Substitutions in a minibinder against alanine--tRNA ligase

The target was alanine--tRNA ligase from Eubacteriales, possibly a single domain of it.

Target sequence: MDLDGLAFYTATLTDVAPDALRSMGDELKNKGDNVVAVVAGVNGEKANIVAVCGKEAIARGVKAGDVVREIAKLAGGGGGGRPDSAMAGCKNVDKLPDAMAQAAALVRDMIQ

Starting binder sequence: SGKIRVDRATPRPAREIARRLRESGDDSPATRNLLGPYEFALSLLDMARARGVDVTVEVPIHQ

A model of the two together, with the target as the first chain:
């Protein structure tokens, strides 16, 4: 999905541990400087969200820590991290689909 | 709006759809909005399999 010249990607995975989710997120940073990816992982009653941002996305005000924090608020959780890579936990897996559906709008509001 | 669902057992239909979109020569926004999600879903499946993890991947088509 194109968000004002940034390439936005989002997905939800099941049966993925937080360590694997983080490792996959680190690999996603290599997709390009204009990349913003937001990937949730559901493992039983727990969920985590990883976000990664390329250098162009960061320069335009989209920081991975802000993205995961804002999405996690909607699913009863919290977290953060670096501008290029961050992770948050979610307590309310039932709210995760609606929280992830807001990710594009949240990212768009951050773009300068 | 729809979503793409891919797991270890059923990657072939998604691969075929992505191939057809790529080979179509259509550079329209509508085609990119379909091809991108399919390619992303398949790349995530490949990354998970490389780590020995069996996942189901869901990617929205409409943003």
């Amino acid at each position: 999905m194109d968000l004002d010249g940034l390439a936005f990607y989002t997905a939800t995975l099941t049966d993925v541990a937080p360590d694997a989710l983080r490792s996959m997120g680190d690999e996603l940073k290599n997709k390009g400087d204009n990349v913003v990816a937001v990937v949730a992982g559901v493992n039983g009653e727990k969920a985590n969200i990883v976000a990664v941002c390329g250098k162009e996305a960061i320069a335009r005000g989209v920081k991975a820590g802000d993205v995961v924090r804002e999405i996690a608020k909607l699913a009863g959780g919290g977290g953060g991290g670096r501008p290029d890579s961050a992770m948050a936990g979610c307590k309310n897996v039932d709210k995760l689909p609606d929280a992830m559906a807001q990710a594009a709008a949240l990212v768009r509001d951050m773009i300068q | 709006s729809g979503k793409i669902r891919v797991d270890r057992a059923t990657p072939r239909p998604a691969r075929e759809i992505a191939r057809r979109l790529r080979e179509s020569g259509d550079d329209s926004p509508a085609t990119r909005n379909l091809l991108g999600p399919y390619e992303f879903a398949l790349s995530l499946l490949d990354m998970a399999r490389a780590r020995g993890v069996d996942v189901t991947v869901e990617v929205p088509i409409h943003q």

Every structure and every statement about binding here came from computation rather than measurement.

1. The starting binder, the first reference, received Arg51 to Lys and Glu58 to Ala. Arg51 had hydrogen-bonded to target Ser23 and formed a salt bridge with Glu27, while Glu58 paired backbones with target Thr12. Introducing these substitutions decreased predicted affinity. The salt bridge and pairing survived, but lysine lost the bond to the Ser23 backbone, perhaps because it lacks arginine's branched hydrogen-bonding group.

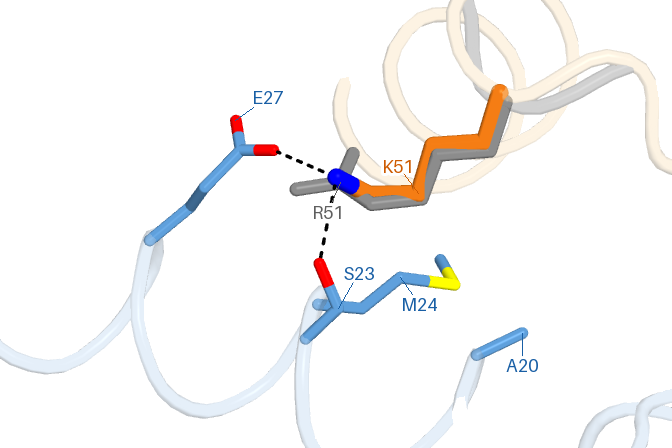
Arg51 to Lys beside target Ser23, Met24 and Glu27, with the old side chain gray, the new one orange and target residues blue. Dashes in these pictures mark polar contacts in a single prediction; the text follows the consensus of the predictions, so the two can differ.

2. Next came Gly36 to Ala, Ser43 to Thr and Pro60 to Asp. Only Pro60 had steadily touched the target, at Thr10. All told, this variant was predicted to bind about as well as the reference, and it was set aside. Ala36 grazed target Tyr9, Thr43 grazed Leu28 and Lys31, and Asp60 hydrogen-bonded to Thr10. The contacts did not explain why these additions brought no gain.

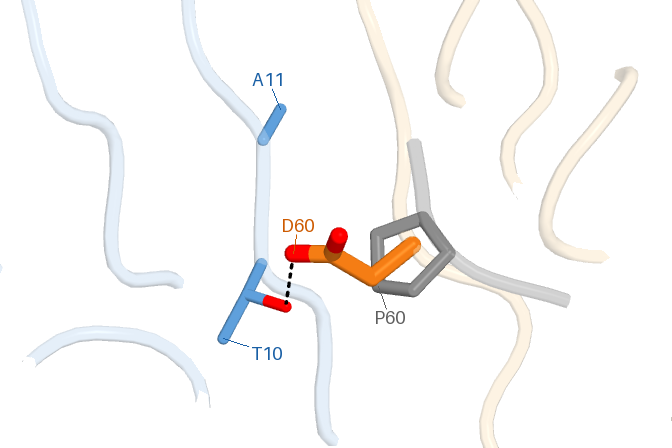
Pro60 to Asp beside target Thr10 and Ala11.

3. This variant combined Ala48 to Phe, Val55 to Leu and Gln63 to Phe. Ala48 had rested against target Met24 and Val55 against Val16; Gln63 had no steady partner. With these substitutions, recognition was predicted to deteriorate sharply. Phe48 reached target Leu13, Val16 and Ala20 as well, and Leu55 moved to Leu13, but binder Arg51 lost its bonds to Ser23. The large ring may have crowded it.

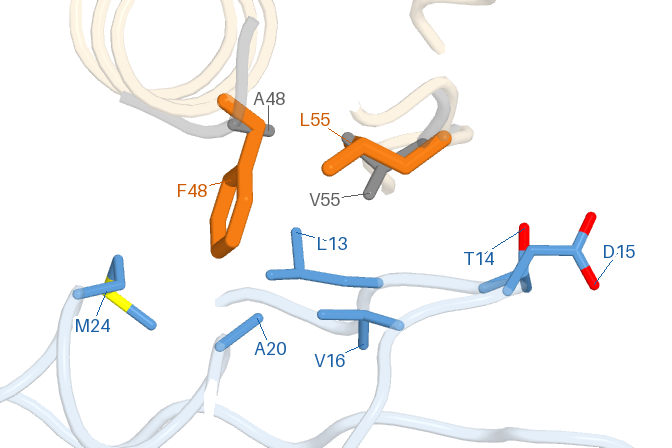
Ala48 to Phe and Val55 to Leu near target Leu13, Val16, Ala20 and Met24.

4. Phe40 to Asp, Leu44 to Ile and Glu58 to Lys were tried together. Phe40 had covered target Tyr9, Thr10, Ala11 and Leu28, and Leu44 touched Leu13, Met24 and Leu28; Glu58 paired with target Thr12. Introducing them greatly decreased predicted affinity. The binder could not be placed reliably, plausibly because a charge had replaced a ring on a largely nonpolar surface.

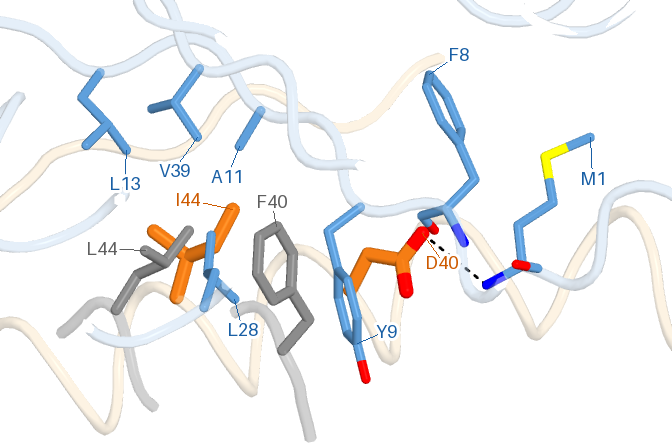
Phe40 to Asp and Leu44 to Ile near target Tyr9, Ala11, Leu13 and Leu28.

5. Phe40 to Val and Arg51 to Val replaced the ring near target Tyr9 and the partner of target Ser23 and Glu27. This variant was predicted to bind far more weakly. No dependable arrangement emerged. Valine probably offered too little surface at 40, and it cannot form a salt bridge at 51.

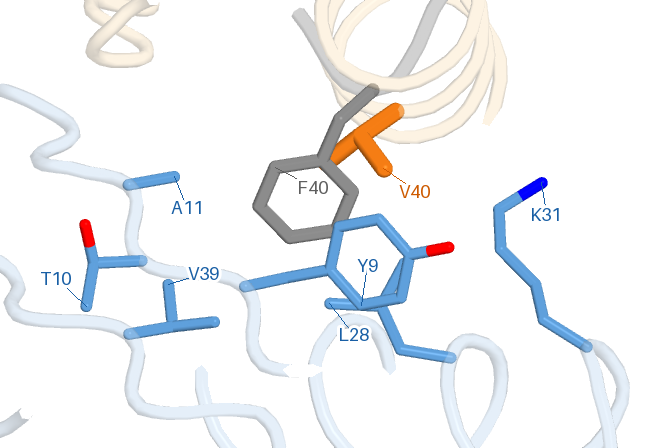
Phe40 to Val near target Tyr9, Ala11 and Leu28.

6. Gly36 to Ala, at a position without steady contact, was paired with Val59 to Ala, which had touched target Ala11. Recognition was predicted to improve, and this variant became the reference. Ala36 brushed target Tyr9, Ala59 still met Ala11, and binder Phe40 gained Lys31, Ala37 and Val39. Alanine may have steadied the helix, or the ring may have settled better; neither substitution was tested alone.

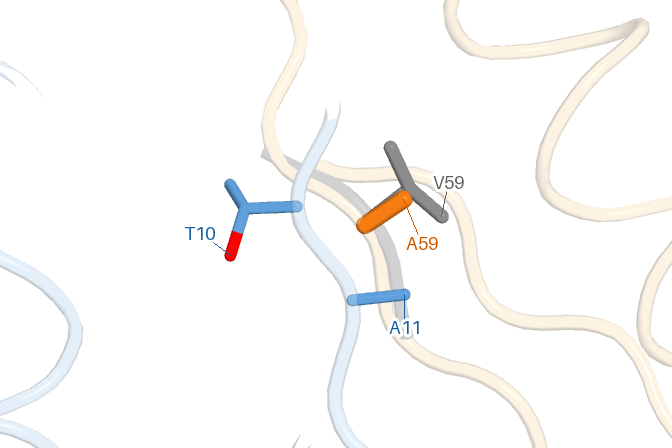
Val59 to Ala beside target Thr10 and Ala11.

7. The new reference received Pro37 to His, Ser43 to Thr and Pro60 to Asp. Of these residues, only Pro60 had a steady partner, target Thr10. Introducing the three increased predicted affinity, and all were carried forward. His37 met target Met1, binder Asn33 bonded to the Met1 backbone, and Thr43 grazed Leu28 and Lys31. Asp60 bonded to Thr10, extending the strand pairing with a backbone NH that proline lacks. Since the substitutions at 43 and 60 brought no gain in variant 2, His37 or the changed background probably mattered.

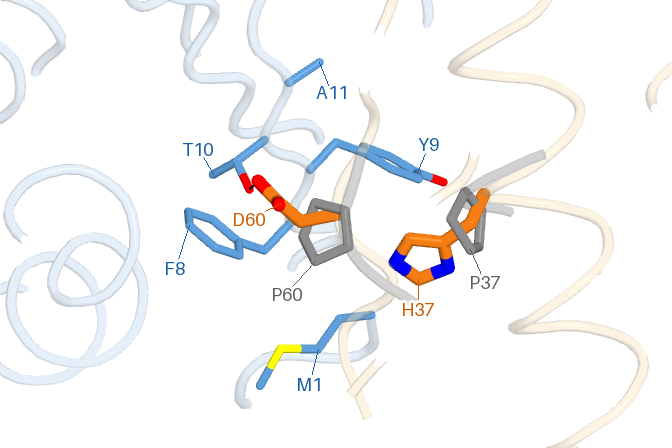
Pro37 to His and Pro60 to Asp near target Met1, Phe8 and Thr10.

8. Ala36 to Ile, Thr43 to Ile and Glu58 to Gln altered residues lying, respectively, against target Tyr9, near Leu28 and Lys31, and alongside Thr12. All told, the variant was predicted to bind more weakly. Those contacts persisted, but binder Asn33 lost its bond to target Met1. Extra bulk at 36 may have nudged that end of the helix.

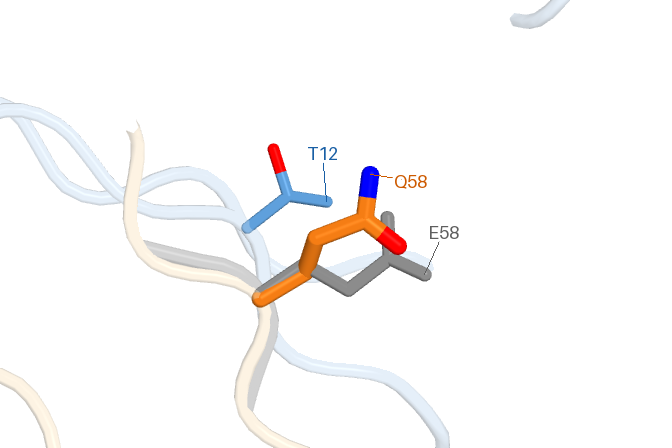
Glu58 to Gln beside target Thr12.

9. The next substitutions were Val53 to Lys, Glu58 to Val and His62 to Phe. Val53 had touched target Val16, Glu58 paired with Thr12, and His62 lay against Met1, Phe8 and Thr10. Recognition was predicted to deteriorate. Lys53 shifted to target Ala20, and Val58 kept the pairing. Phe62 kept its neighbours but could not repeat histidine's hydrogen bond to Thr10, a possible cost.

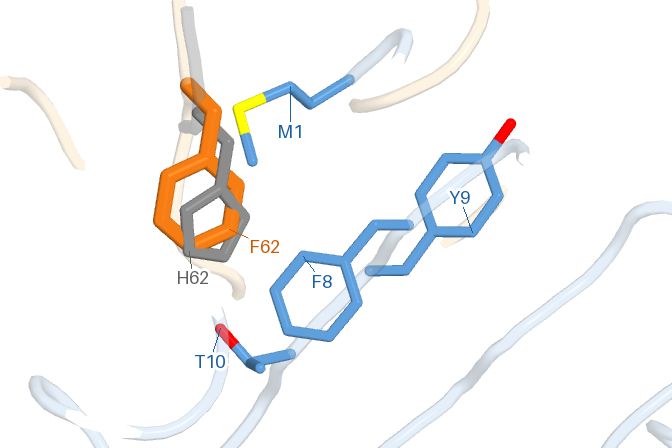
His62 to Phe beside target Met1, Phe8 and Thr10.

10. Arg49 to Leu changed a residue with no steady contact, and Ala59 to Val one that skimmed target Thr10 and Ala11. Introducing them left predicted affinity about unchanged, so the reference stayed. Leu49 found no partner and Val59 made the same light contacts, suggesting that position 59 accepted either small side chain.

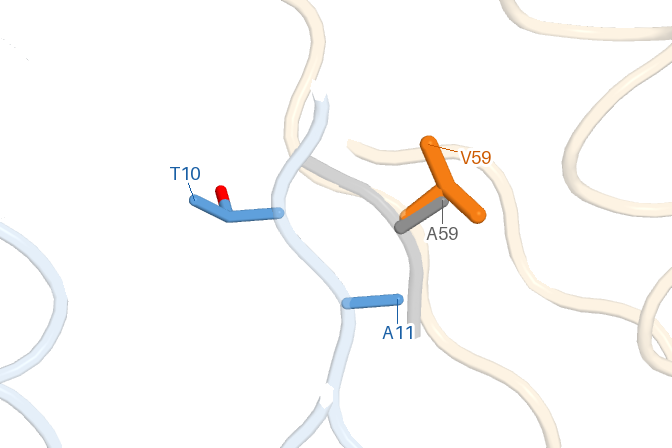
Ala59 to Val beside target Thr10 and Ala11.

11. Ala36 to Val, Phe40 to Leu and Glu58 to Leu followed. Ala36 had touched target Tyr9; Phe40 covered Tyr9, Ala11, Leu28 and Ala37; Glu58 paired with Thr12. This variant was predicted to bind much more weakly. The binder shifted: Val36 met target Ala7, Leu40 slid toward Lys31 and Val35, and the Thr12 pairing broke. The ring had perhaps held the helix in register.

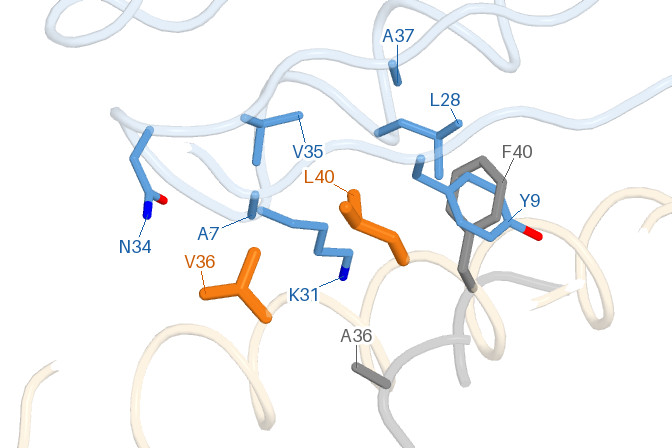
Ala36 to Val and Phe40 to Leu near target Ala7, Tyr9, Leu28 and Lys31.

12. His37 to Glu and Val53 to Met replaced partners of target Met1 and Val16, respectively. With both in place, recognition was predicted to decline. Glu37 bonded to the Met1 backbone and Met53 added target Ala20, but binder Asn33 and Arg51 lost their bonds to the Met1 and Ser23 backbones. Like lysine earlier, methionine may have been too long for position 53.

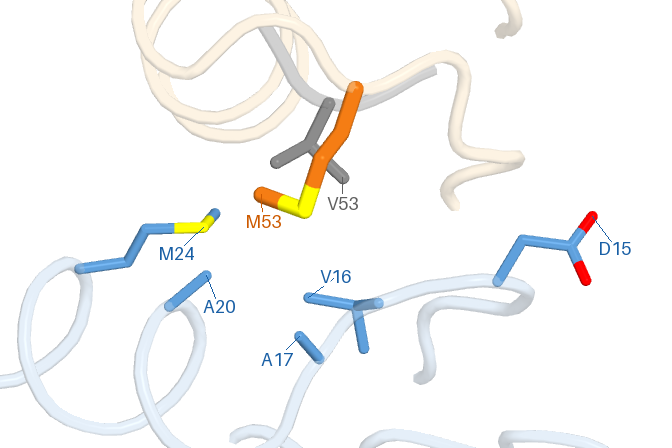
Val53 to Met near target Val16 and Ala20.

13. This variant carried Pro11 to Arg, Val53 to Ala and Ala59 to Val. Pro11 had no steady contact, Val53 touched target Val16, and Ala59 skimmed Thr10 and Ala11. Introducing them increased predicted affinity, making this the reference. Arg11 found no partner, Ala53 grazed target Asp15 and Val16, and Val59 met Ala11. Binder Arg51 gained Ala20 and Val55 gained Leu13 and Thr14, although Phe40 lost Ala11 and Leu28. A smaller residue at 53 may have let the loop settle closer, but its effect was not isolated.

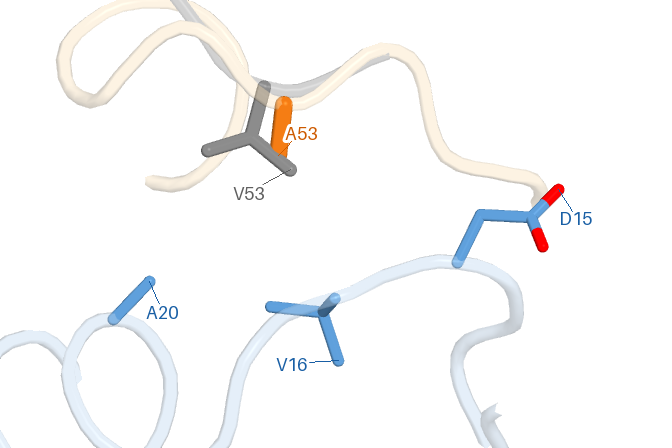
Val53 to Ala near target Asp15, Val16 and Ala20.

14. Leu44 to Gly, Met47 to Asp and Asp60 to Asn came next. Leu44 and Met47 had both covered target Met24 and Leu28, while Asp60 bonded to Thr10. All told, the variant was predicted to bind far more weakly. Its position on the target was uncertain. Glycine probably left a hollow, and Asp47 may have been repelled by target Glu27.

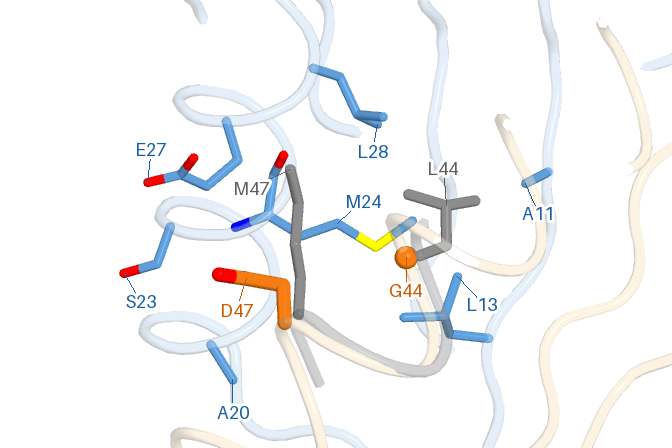
Leu44 to Gly and Met47 to Asp near target Met24, Glu27 and Leu28.

15. Ala36 to Val and Phe40 to Val changed two neighbours of target Tyr9, and Val59 to Phe changed the partner of Ala11. Recognition was predicted to deteriorate greatly. The binder docked differently, with Val36 at target Gly32, Val40 at Tyr9 and Lys31, and Phe59 grazing Tyr9. Again, losing the ring at 40 was a plausible cause.

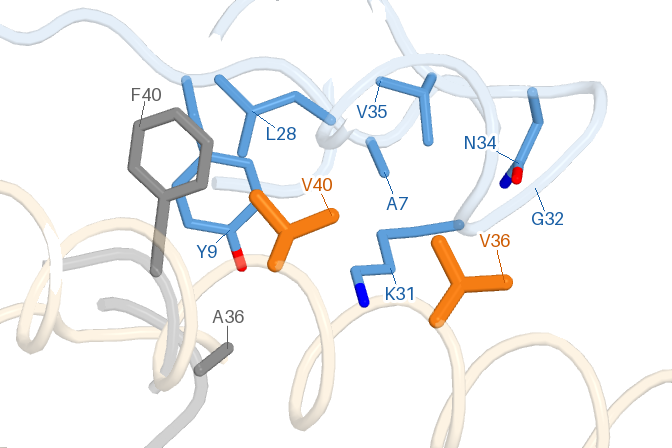
Ala36 to Val and Phe40 to Val near target Tyr9, Lys31 and Gly32.

16. Phe40 to Leu, Met47 to Phe and Val55 to Arg were combined. Phe40 had touched target Tyr9 and Ala37, Met47 spanned Met24, Glu27 and Leu28, and Val55 met Leu13, Thr14 and Val16. Introducing them greatly decreased predicted affinity. Leu40 traded Ala37 for Leu28, Phe47 reached only Ser23 and Met24, and Arg55 left Leu13 and Val16 for Asp15. The nonpolar fit had probably loosened at several points.

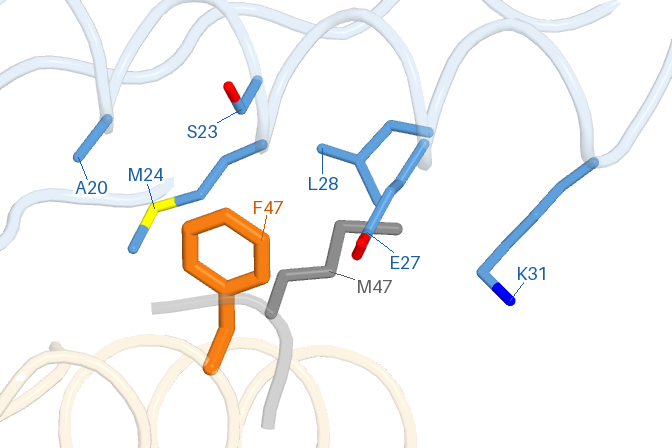
Met47 to Phe near target Ser23, Met24, Glu27 and Leu28.

Variant 13 was the best overall, with a confidently modelled interface and far stronger predicted binding than the start. It carried Pro11 to Arg, Gly36 to Ala, Pro37 to His, Ser43 to Thr, Val53 to Ala and Pro60 to Asp, with Val59 restored.

Final binder sequence: SGKIRVDRATRRPAREIARRLRESGDDSPATRNLLAHYEFALTLLDMARARGADVTVEVDIHQ

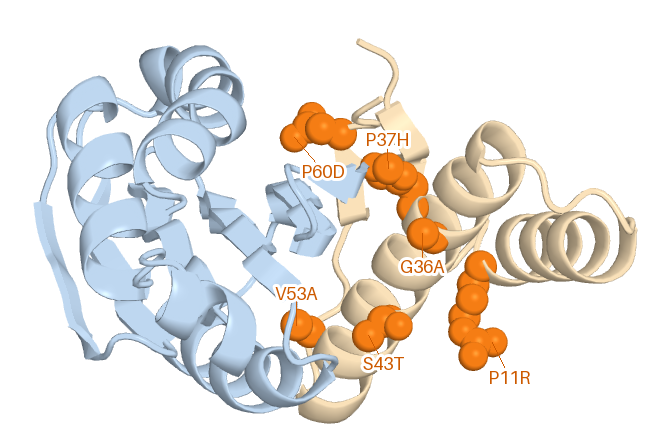
The final complex, with the target pale blue, the binder pale orange and side chains that differ from the start as orange spheres.

For this target, the predictions favored a nonpolar helix face beside a paired strand. On the helix, they favored Phe40 against target Tyr9 and Ala37, Leu44 and Met47 over Met24 and Leu28, and Arg51 bonding to Ser23 and Glu27. Alanine suited binder positions 36, 48 and 53, and valine suited 55. Along the strand, Thr56, Glu58 and Asp60 paired backbones with target Thr14, Thr12 and Thr10, with a small residue at 59 and His62 adding a bond to Thr10.

The predictions disfavored replacing Phe40 or Arg51, putting charge or cavities in the nonpolar face, and adding bulk at 36, 48 or 53. Every variant that replaced Glu58 also fared worse, even when its backbone pairing survived. Because substitutions always came in groups, each of these preferences remained an inference.